# Recognition of a phage terminase small subunit by an antibody Fv

The target was a P27 family phage terminase small subunit from a Pirellulaceae bacterium, or possibly one domain of it. Its binding site consisted mainly of helices, with an adjoining strand and loop.

Target sequence: MKHPPPQHLDEQSRAKWSELLPILERRGDVDGGTMDALSCYCSAWSRWTAAEAKVSELGTVVKSPAGFPVANPYVSIAAAAQRQMRQWALELRLTPKSRGRKAESGEESAVSRILRVMDQQEATA

Starting Fv: VH: QVQLVQSGAEVKKPGASVKVSCKASGYTFSGSNINWVRQAPGQGLEWMGWILIRLRATNYAQKVQGRVTMTADTSTSTAYMDLRSLRSDDTAVYYCARLQPKREDGTPYVSAVWGQGTTVTVSS VL: DIVMTQTPLSLSVTPGQPASISCKSSQSVQFTEYMNLLYWYLQKPGQPPQLLIYEAYNRASGVPDRFSGSGSGTDFTLKISRVEAEDVGIYYCMQSLHYPKTFGQGTKVEIK

Predicted structure:
Amino acid sequence: MKHPPPQHLDEQSRAKWSELLPILERRGDVDGGTMDALSCYCSAWSRWTAAEAKVSELGTVVKSPAGFPVANPYVSIAAAAQRQMRQWALELRLTPKSRGRKAESGEESAVSRILRVMDQQEATA
Amino acid sequence: QVQLVQSGAEVKKPGASVKVSCKASGYTFSGSNINWVRQAPGQGLEWMGWILIRLRATNYAQKVQGRVTMTADTSTSTAYMDLRSLRSDDTAVYYCARLQPKREDGTPYVSAVWGQGTTVTVSS
Amino acid sequence: DIVMTQTPLSLSVTPGQPASISCKSSQSVQFTEYMNLLYWYLQKPGQPPQLLIYEAYNRASGVPDRFSGSGSGTDFTLKISRVEAEDVGIYYCMQSLHYPKTFGQGTKVEIK
């Protein structure tokens, strides 16, 4: 690979890097700034998915020893990671809106699918 | 009630691949994650990873990173674990599982459940 | 990786007597002030594991009240107040706070 993922990325982040890098390469958008932005996106994605797993496993509200409901702290962690992913996705022009055009037909990108799932999840919470 | 039913035993040679299926039945599959856990003969349990089915996101244990792919088909309620470049030390029983109950306010809504296990034997 | 250390590794118990299994983690598995992501499973001979205790203290559905969990942070205990023949098998603790999720080595419980 001409542009391997930075060594500080965990394996989940590296997998996302390998998925998204070809998109940037096809656009000619590969330089040091876009590679740093991709690294940040992939790190945020890894944090987001780990936090979402905790929310999925435990729920949005967890039980104190006295039986009172308290917020699952990973809800906030997931929301923060989601915001970072959205910001970096826009900087990398990974969505139709950020590219300045409306997709009329065609396959939904992996990033757009993830963002749509996140919006649905927030609407039901 | 959710049930996890796995594909049958496999015998493979070193260097081959194996794909184990895990079919959920019952009406509560969506929104859960599926963990994969293996147990070598006479050994303890080793977590391999999970798939968060709704998001199609995965997390793999370092020991199998690069050799494993976990997927799910929501139309058939089936999860898959594909392990490549098999070695003799991959000989084990492979389980799919929901390891933890899911709950709000301390009351579980969905119980933990394990599949019956799939024996994979890797030998020359 | 978080190491989960169980003691003893083997336990032979007269029916009706209590049993106690220790599980120590190399790092805290405390999720909140009141909640520890520590789980106990029983693997009976020839069967997949089954959940006994979730989040350190809570019995899973259908688990008899002779099973109880205690502890916090790094030190946890599973107690069986009166061991029965059906309790034979290998007991595992598991932590679910840190990735990778890790299991203890197992404690084999048998009837003498």

The prefixes H: and L: mark the antibody's heavy and light chains, and target residues carry no prefix. Numbering is sequential along each chain and follows no antibody scheme. Every structure and outcome, whether a gain, a loss or no difference, was computed rather than measured.

In the starting model, CDR-H2 lay against W48, T49, E52 and A53, while CDR-L1 covered L58, P73 and Y74. Between these patches, CDR-L3 hydrogen-bonded to K54, and L:K101 formed a salt bridge with E57. Each step modified the incumbent, the best design up to that point.

## 1. Position H:54

Changing R to L at position H:54, in CDR-H2, was disfavored by the calculation, and the starting design remained the incumbent. The arginine had grazed V117 and Q121, whereas leucine found no lasting contact. A long, charged side chain may suit this location, though such faint contacts explained little.

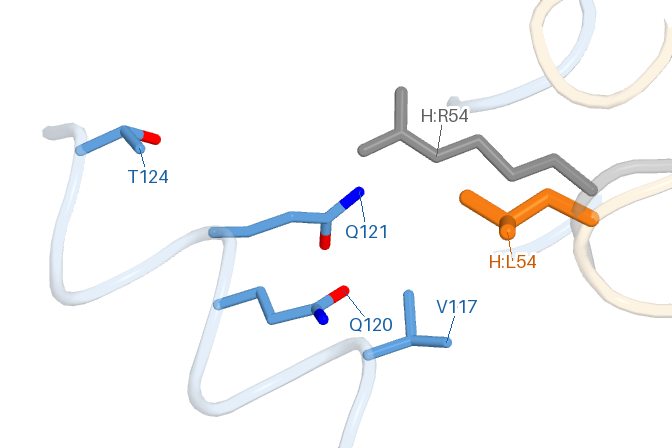
R to L at position H:54 near V117 and Q121, with the old side chain gray, the new one orange and target residues blue. Here and below, any dashes link polar atoms that lie close in one sampled model; the description keeps to bonds found in a majority of the models.

## 2. Position H:33

The change from N to L at position H:33, in CDR-H1, was expected to enhance affinity and was carried forward. Asparagine had hydrogen-bonded to E57, while leucine rested against both A53 and E57. Covering the alanine methyl group and the hydrocarbon part of the glutamate was probably worth more than a hydrogen bond that water could also supply.

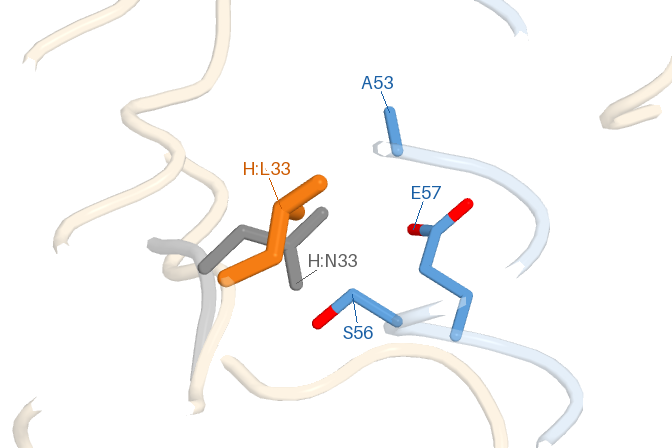
N to L at position H:33, beside A53, S56 and E57.

## 3. Position H:31

With G to K at position H:31, in CDR-H1, the design scored about level with the incumbent, which was retained. Both residues hydrogen-bonded to S56 through the backbone, so the added side chain apparently offered little. A backbone hydrogen bond also appeared between L:L97 and K54, without evident benefit.

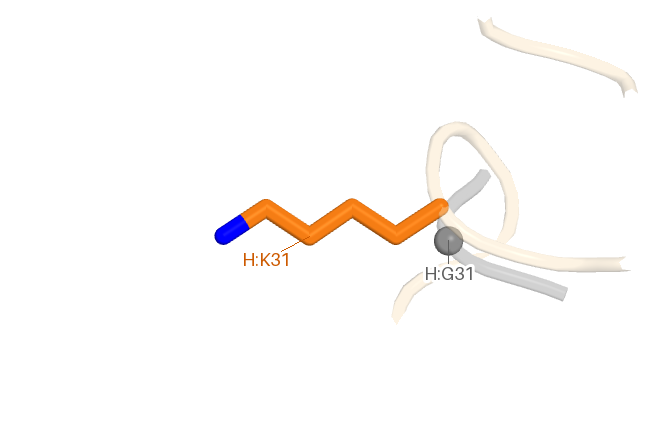
G to K at position H:31, with no target residue close enough to draw.

## 4. Position H:104

Changing E to Q at position H:104, in CDR-H3, left the ranking essentially unaltered and was not kept. Glutamate had only brushed G59 and T60, and its neutral counterpart made no persistent contact, suggesting that the charge mattered little. The bond between L:L97 and K54 appeared here too.

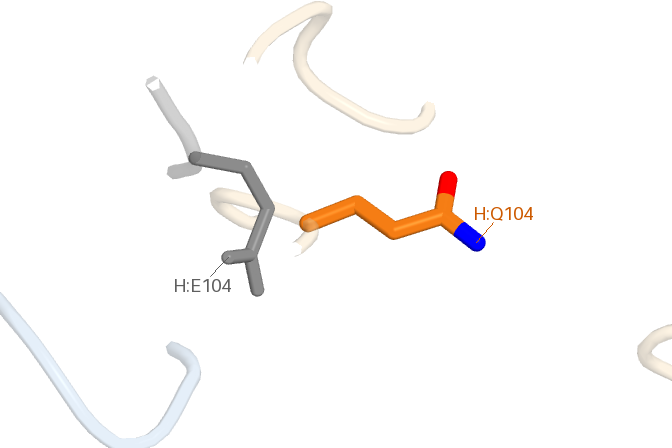
E to Q at position H:104, with the old binder overlaid on the new pose and no target residue within drawing range.

## 5. Positions H:31, H:58 and H:104

This step combined G to L at position H:31, T to S at position H:58 and E to Y at position H:104. It ranked alongside the incumbent and was set aside.

The tyrosine settled against V61, but the backbone hydrogen bonds from H:31 to S56 and from H:58, in CDR-H2, to Q12 faded to marginal contacts. Gains and losses may have cancelled.

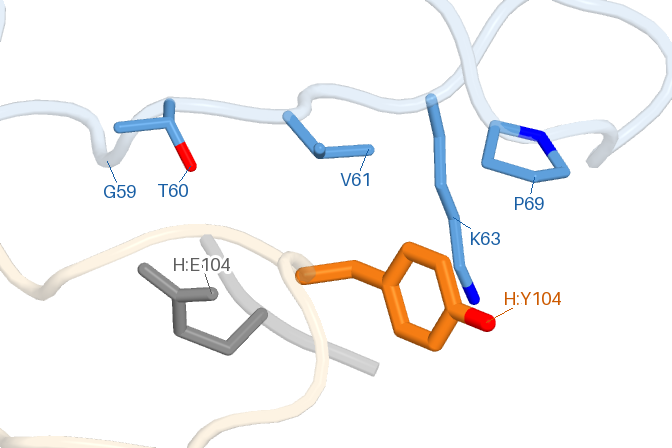
E to Y at position H:104, near G59, T60, V61, K63 and P69.

## 6. Position H:99

The variant with L to P at position H:99, in CDR-H3, scored above the incumbent and replaced it. Leucine had lacked a stable partner, whereas proline lay against E57.

Elsewhere, H:K102 gained a hydrogen bond to the L58 backbone, H:R56 met R113, and L:M35 met Y74. H:G31 lost its bond to S56, and H:Q100 loosened from E57. Because proline restricts the backbone, the benefit may have come from repositioning the loop as well as from direct contact.

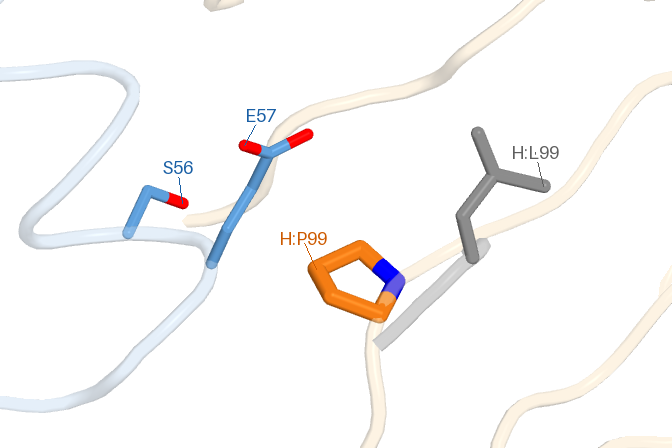
L to P at position H:99 beside S56 and E57, with the old binder overlaid on the new pose.

## 7. Position H:108

The calculation was indifferent to P to V at position H:108, in CDR-H3, so proline stayed. Neither residue engaged the target consistently, and a new contact between H:K102 and G59 brought no clear advantage.

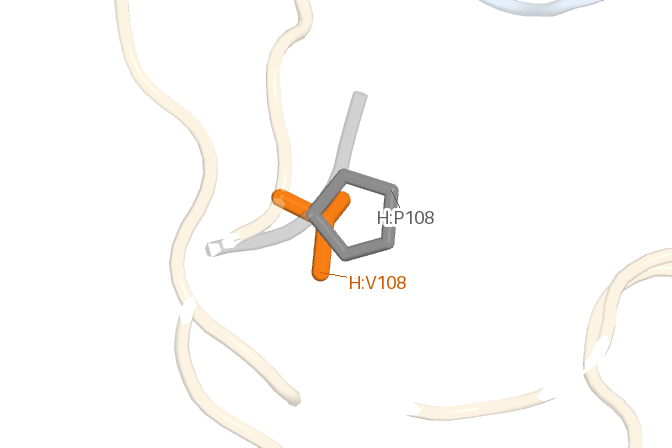
P to V at position H:108, with no target residue near enough to show.

## 8. Position L:96

Changing S to A at position L:96, in CDR-L3, had little predicted effect on affinity, and serine was retained. Its backbone hydrogen bond to K54 gave way to a glancing contact, and H:R56 no longer rested against R113. Neither interaction appeared decisive.

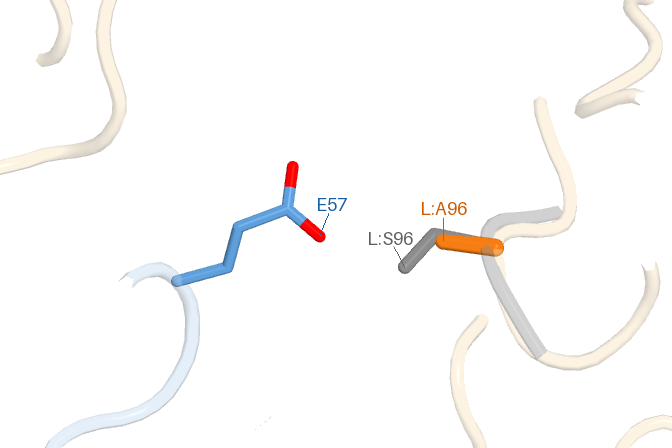
S to A at position L:96, shown with E57.

## 9. Positions H:59, H:100 and L:34

Together, N to T at position H:59, Q to H at position H:100 and Y to I at position L:34 ranked lower than the incumbent and were discarded.

In CDR-H2, threonine preserved the hydrogen bond to Q12 but lost the asparagine's close fit against it. Position H:100, in CDR-H3, remained at the fringe of E57. In CDR-L1, isoleucine kept contact with V70 but exchanged S64 and P65 for P73.

L:Y99 also lost its hydrogen bond to K54, although H:Q65 gained one to E11 and L:M35 reached L58. The penalty could not be assigned to any single change.

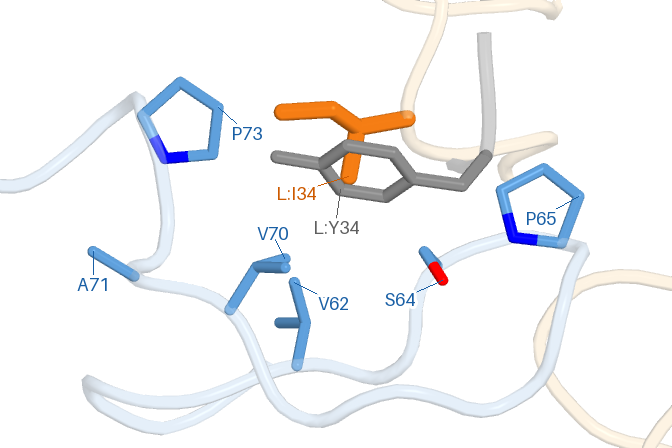
Y to I at position L:34, among V62, S64, P65, V70 and P73.

## 10. Position H:56

The change from R to G at position H:56, in CDR-H2, scored about the same as the incumbent and was not adopted. Arginine had pressed against R113, bringing like charges together, while glycine made no regular contact. Relief of repulsion plausibly offset the lost packing.

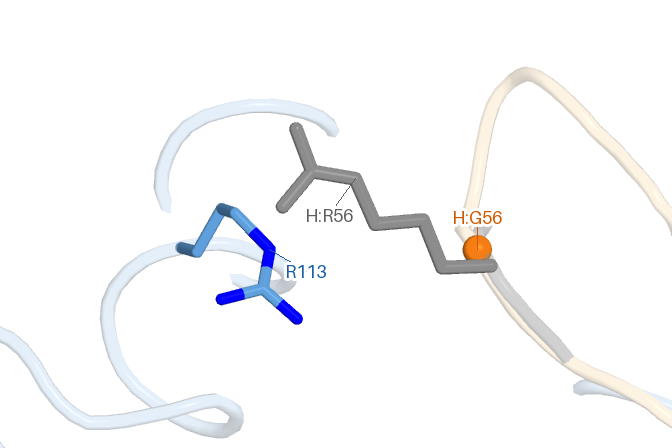
R to G at position H:56, next to R113.

## 11. Positions H:104, H:107 and L:37

This step joined E to R at position H:104, T to E at position H:107 and L to H at position L:37. The combination was favored by the calculation and became the incumbent.

In CDR-H3, H:E107 lay against K63 and formed a salt bridge where threonine had scarcely reached, while H:104 lost its faint contact with V61. In CDR-L1, histidine kept the leucine's contact with K54 but traded L58 for Y74, to which it also hydrogen-bonded.

H:P101 settled onto S56, E57 and L58. Meanwhile, H:N35 lost a hydrogen bond to E57, and H:K102 released L58. The new charge pair and the histidine's polar ring were plausible sources of the gain, but neither was tested alone.

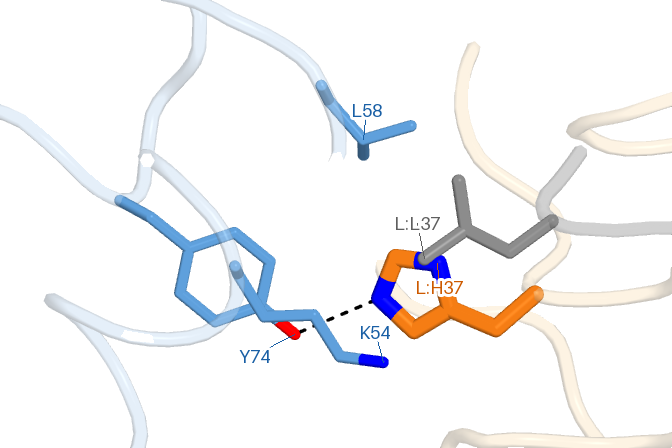
L to H at position L:37, with K54, L58 and Y74.

## 12. Position H:108

Repeated on the new incumbent, P to V at position H:108 made no appreciable difference to the ranking and was dropped. By now the proline lay along V61, V62 and K63. Valine kept the V61 contact and made a backbone hydrogen bond to K63, which perhaps compensated for its narrower coverage of the strand.

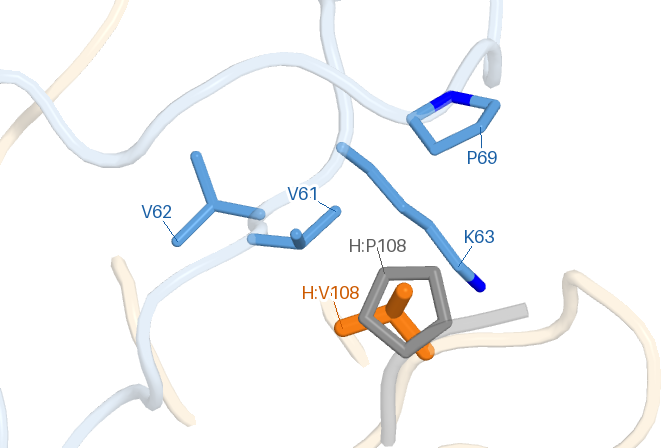
P to V at position H:108, beside V61, V62, K63 and P69.

## 13. Position L:57

A design with Y to S at position L:57, in CDR-L2, roughly tied with the incumbent and did not replace it. Tyrosine had merely skimmed P65, and serine had no consistent partner, so the ring seemed dispensable. The framework contact between H:Q62 and E11 also disappeared without apparent cost.

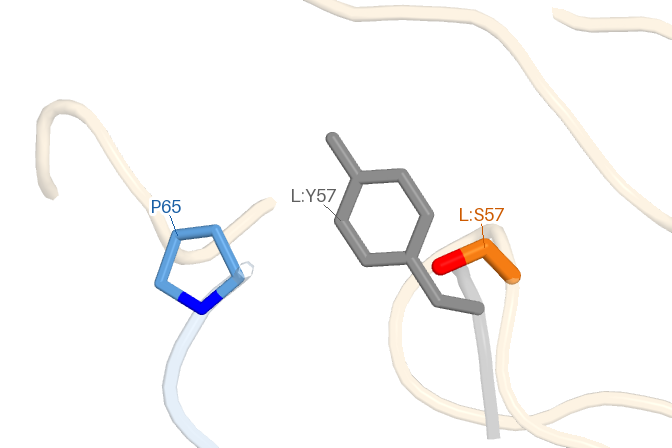
Y to S at position L:57, near P65.

## 14. Position H:100

On its own, Q to H at position H:100 was neutral in the calculation, and glutamine stayed. Neither side chain maintained contact with the target. This hinted that the penalty in step 9 arose from the other changes, although the incumbent had since altered.

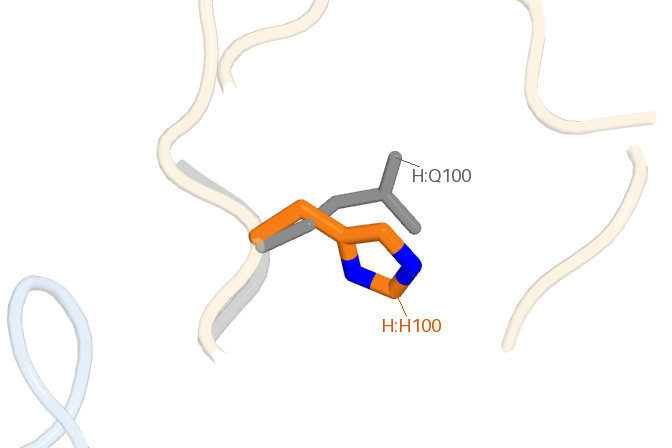
Q to H at position H:100, with no target residue close enough to appear.

## The final design and what the target favored

The best design came from step 11 and ranked far higher than the start, with a confidently predicted interface. It carried H:L33, H:P99, H:R104, H:E107 and L:H37.

Final Fv: VH: QVQLVQSGAEVKKPGASVKVSCKASGYTFSGSLINWVRQAPGQGLEWMGWILIRLRATNYAQKVQGRVTMTADTSTSTAYMDLRSLRSDDTAVYYCARPQPKRRDGEPYVSAVWGQGTTVTVSS VL: DIVMTQTPLSLSVTPGQPASISCKSSQSVQFTEYMNHLYWYLQKPGQPPQLLIYEAYNRASGVPDRFSGSGSGTDFTLKISRVEAEDVGIYYCMQSLHYPKTFGQGTKVEIK

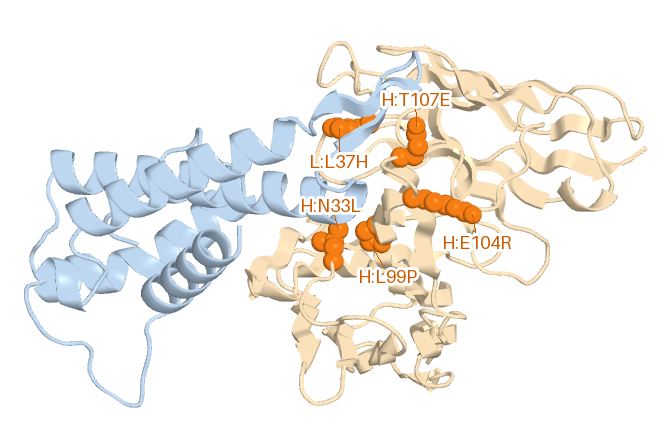
The final complex, with the target pale blue, the binder pale orange and side chains that differ from the start as orange spheres.

The predictions favored nonpolar side chains against the helical surface around A53 and E57. Leucine at H:33 and proline at H:99 had the clearest support, each having been tested alone. H:W50, H:L52, H:L55 and H:A57 extended this coverage toward W45, while L:F31 covered Y74 and I77.

Around that packing, the favored model placed complementary polar groups: H:R54 with E52, L:K101 with E57, H:E107 with K63 and L:H37 with Y74. The last two pairings were supported only as part of a combined step.

Positions H:31, H:56, H:108, L:57 and L:96 tolerated the replacements tried but gained nothing from them. The predictions argued against leucine in place of the long, basic side chain at H:54, and against the combined changes at H:59, H:100 and L:34, which loosened contacts with Q12, K54 and the loop around P65.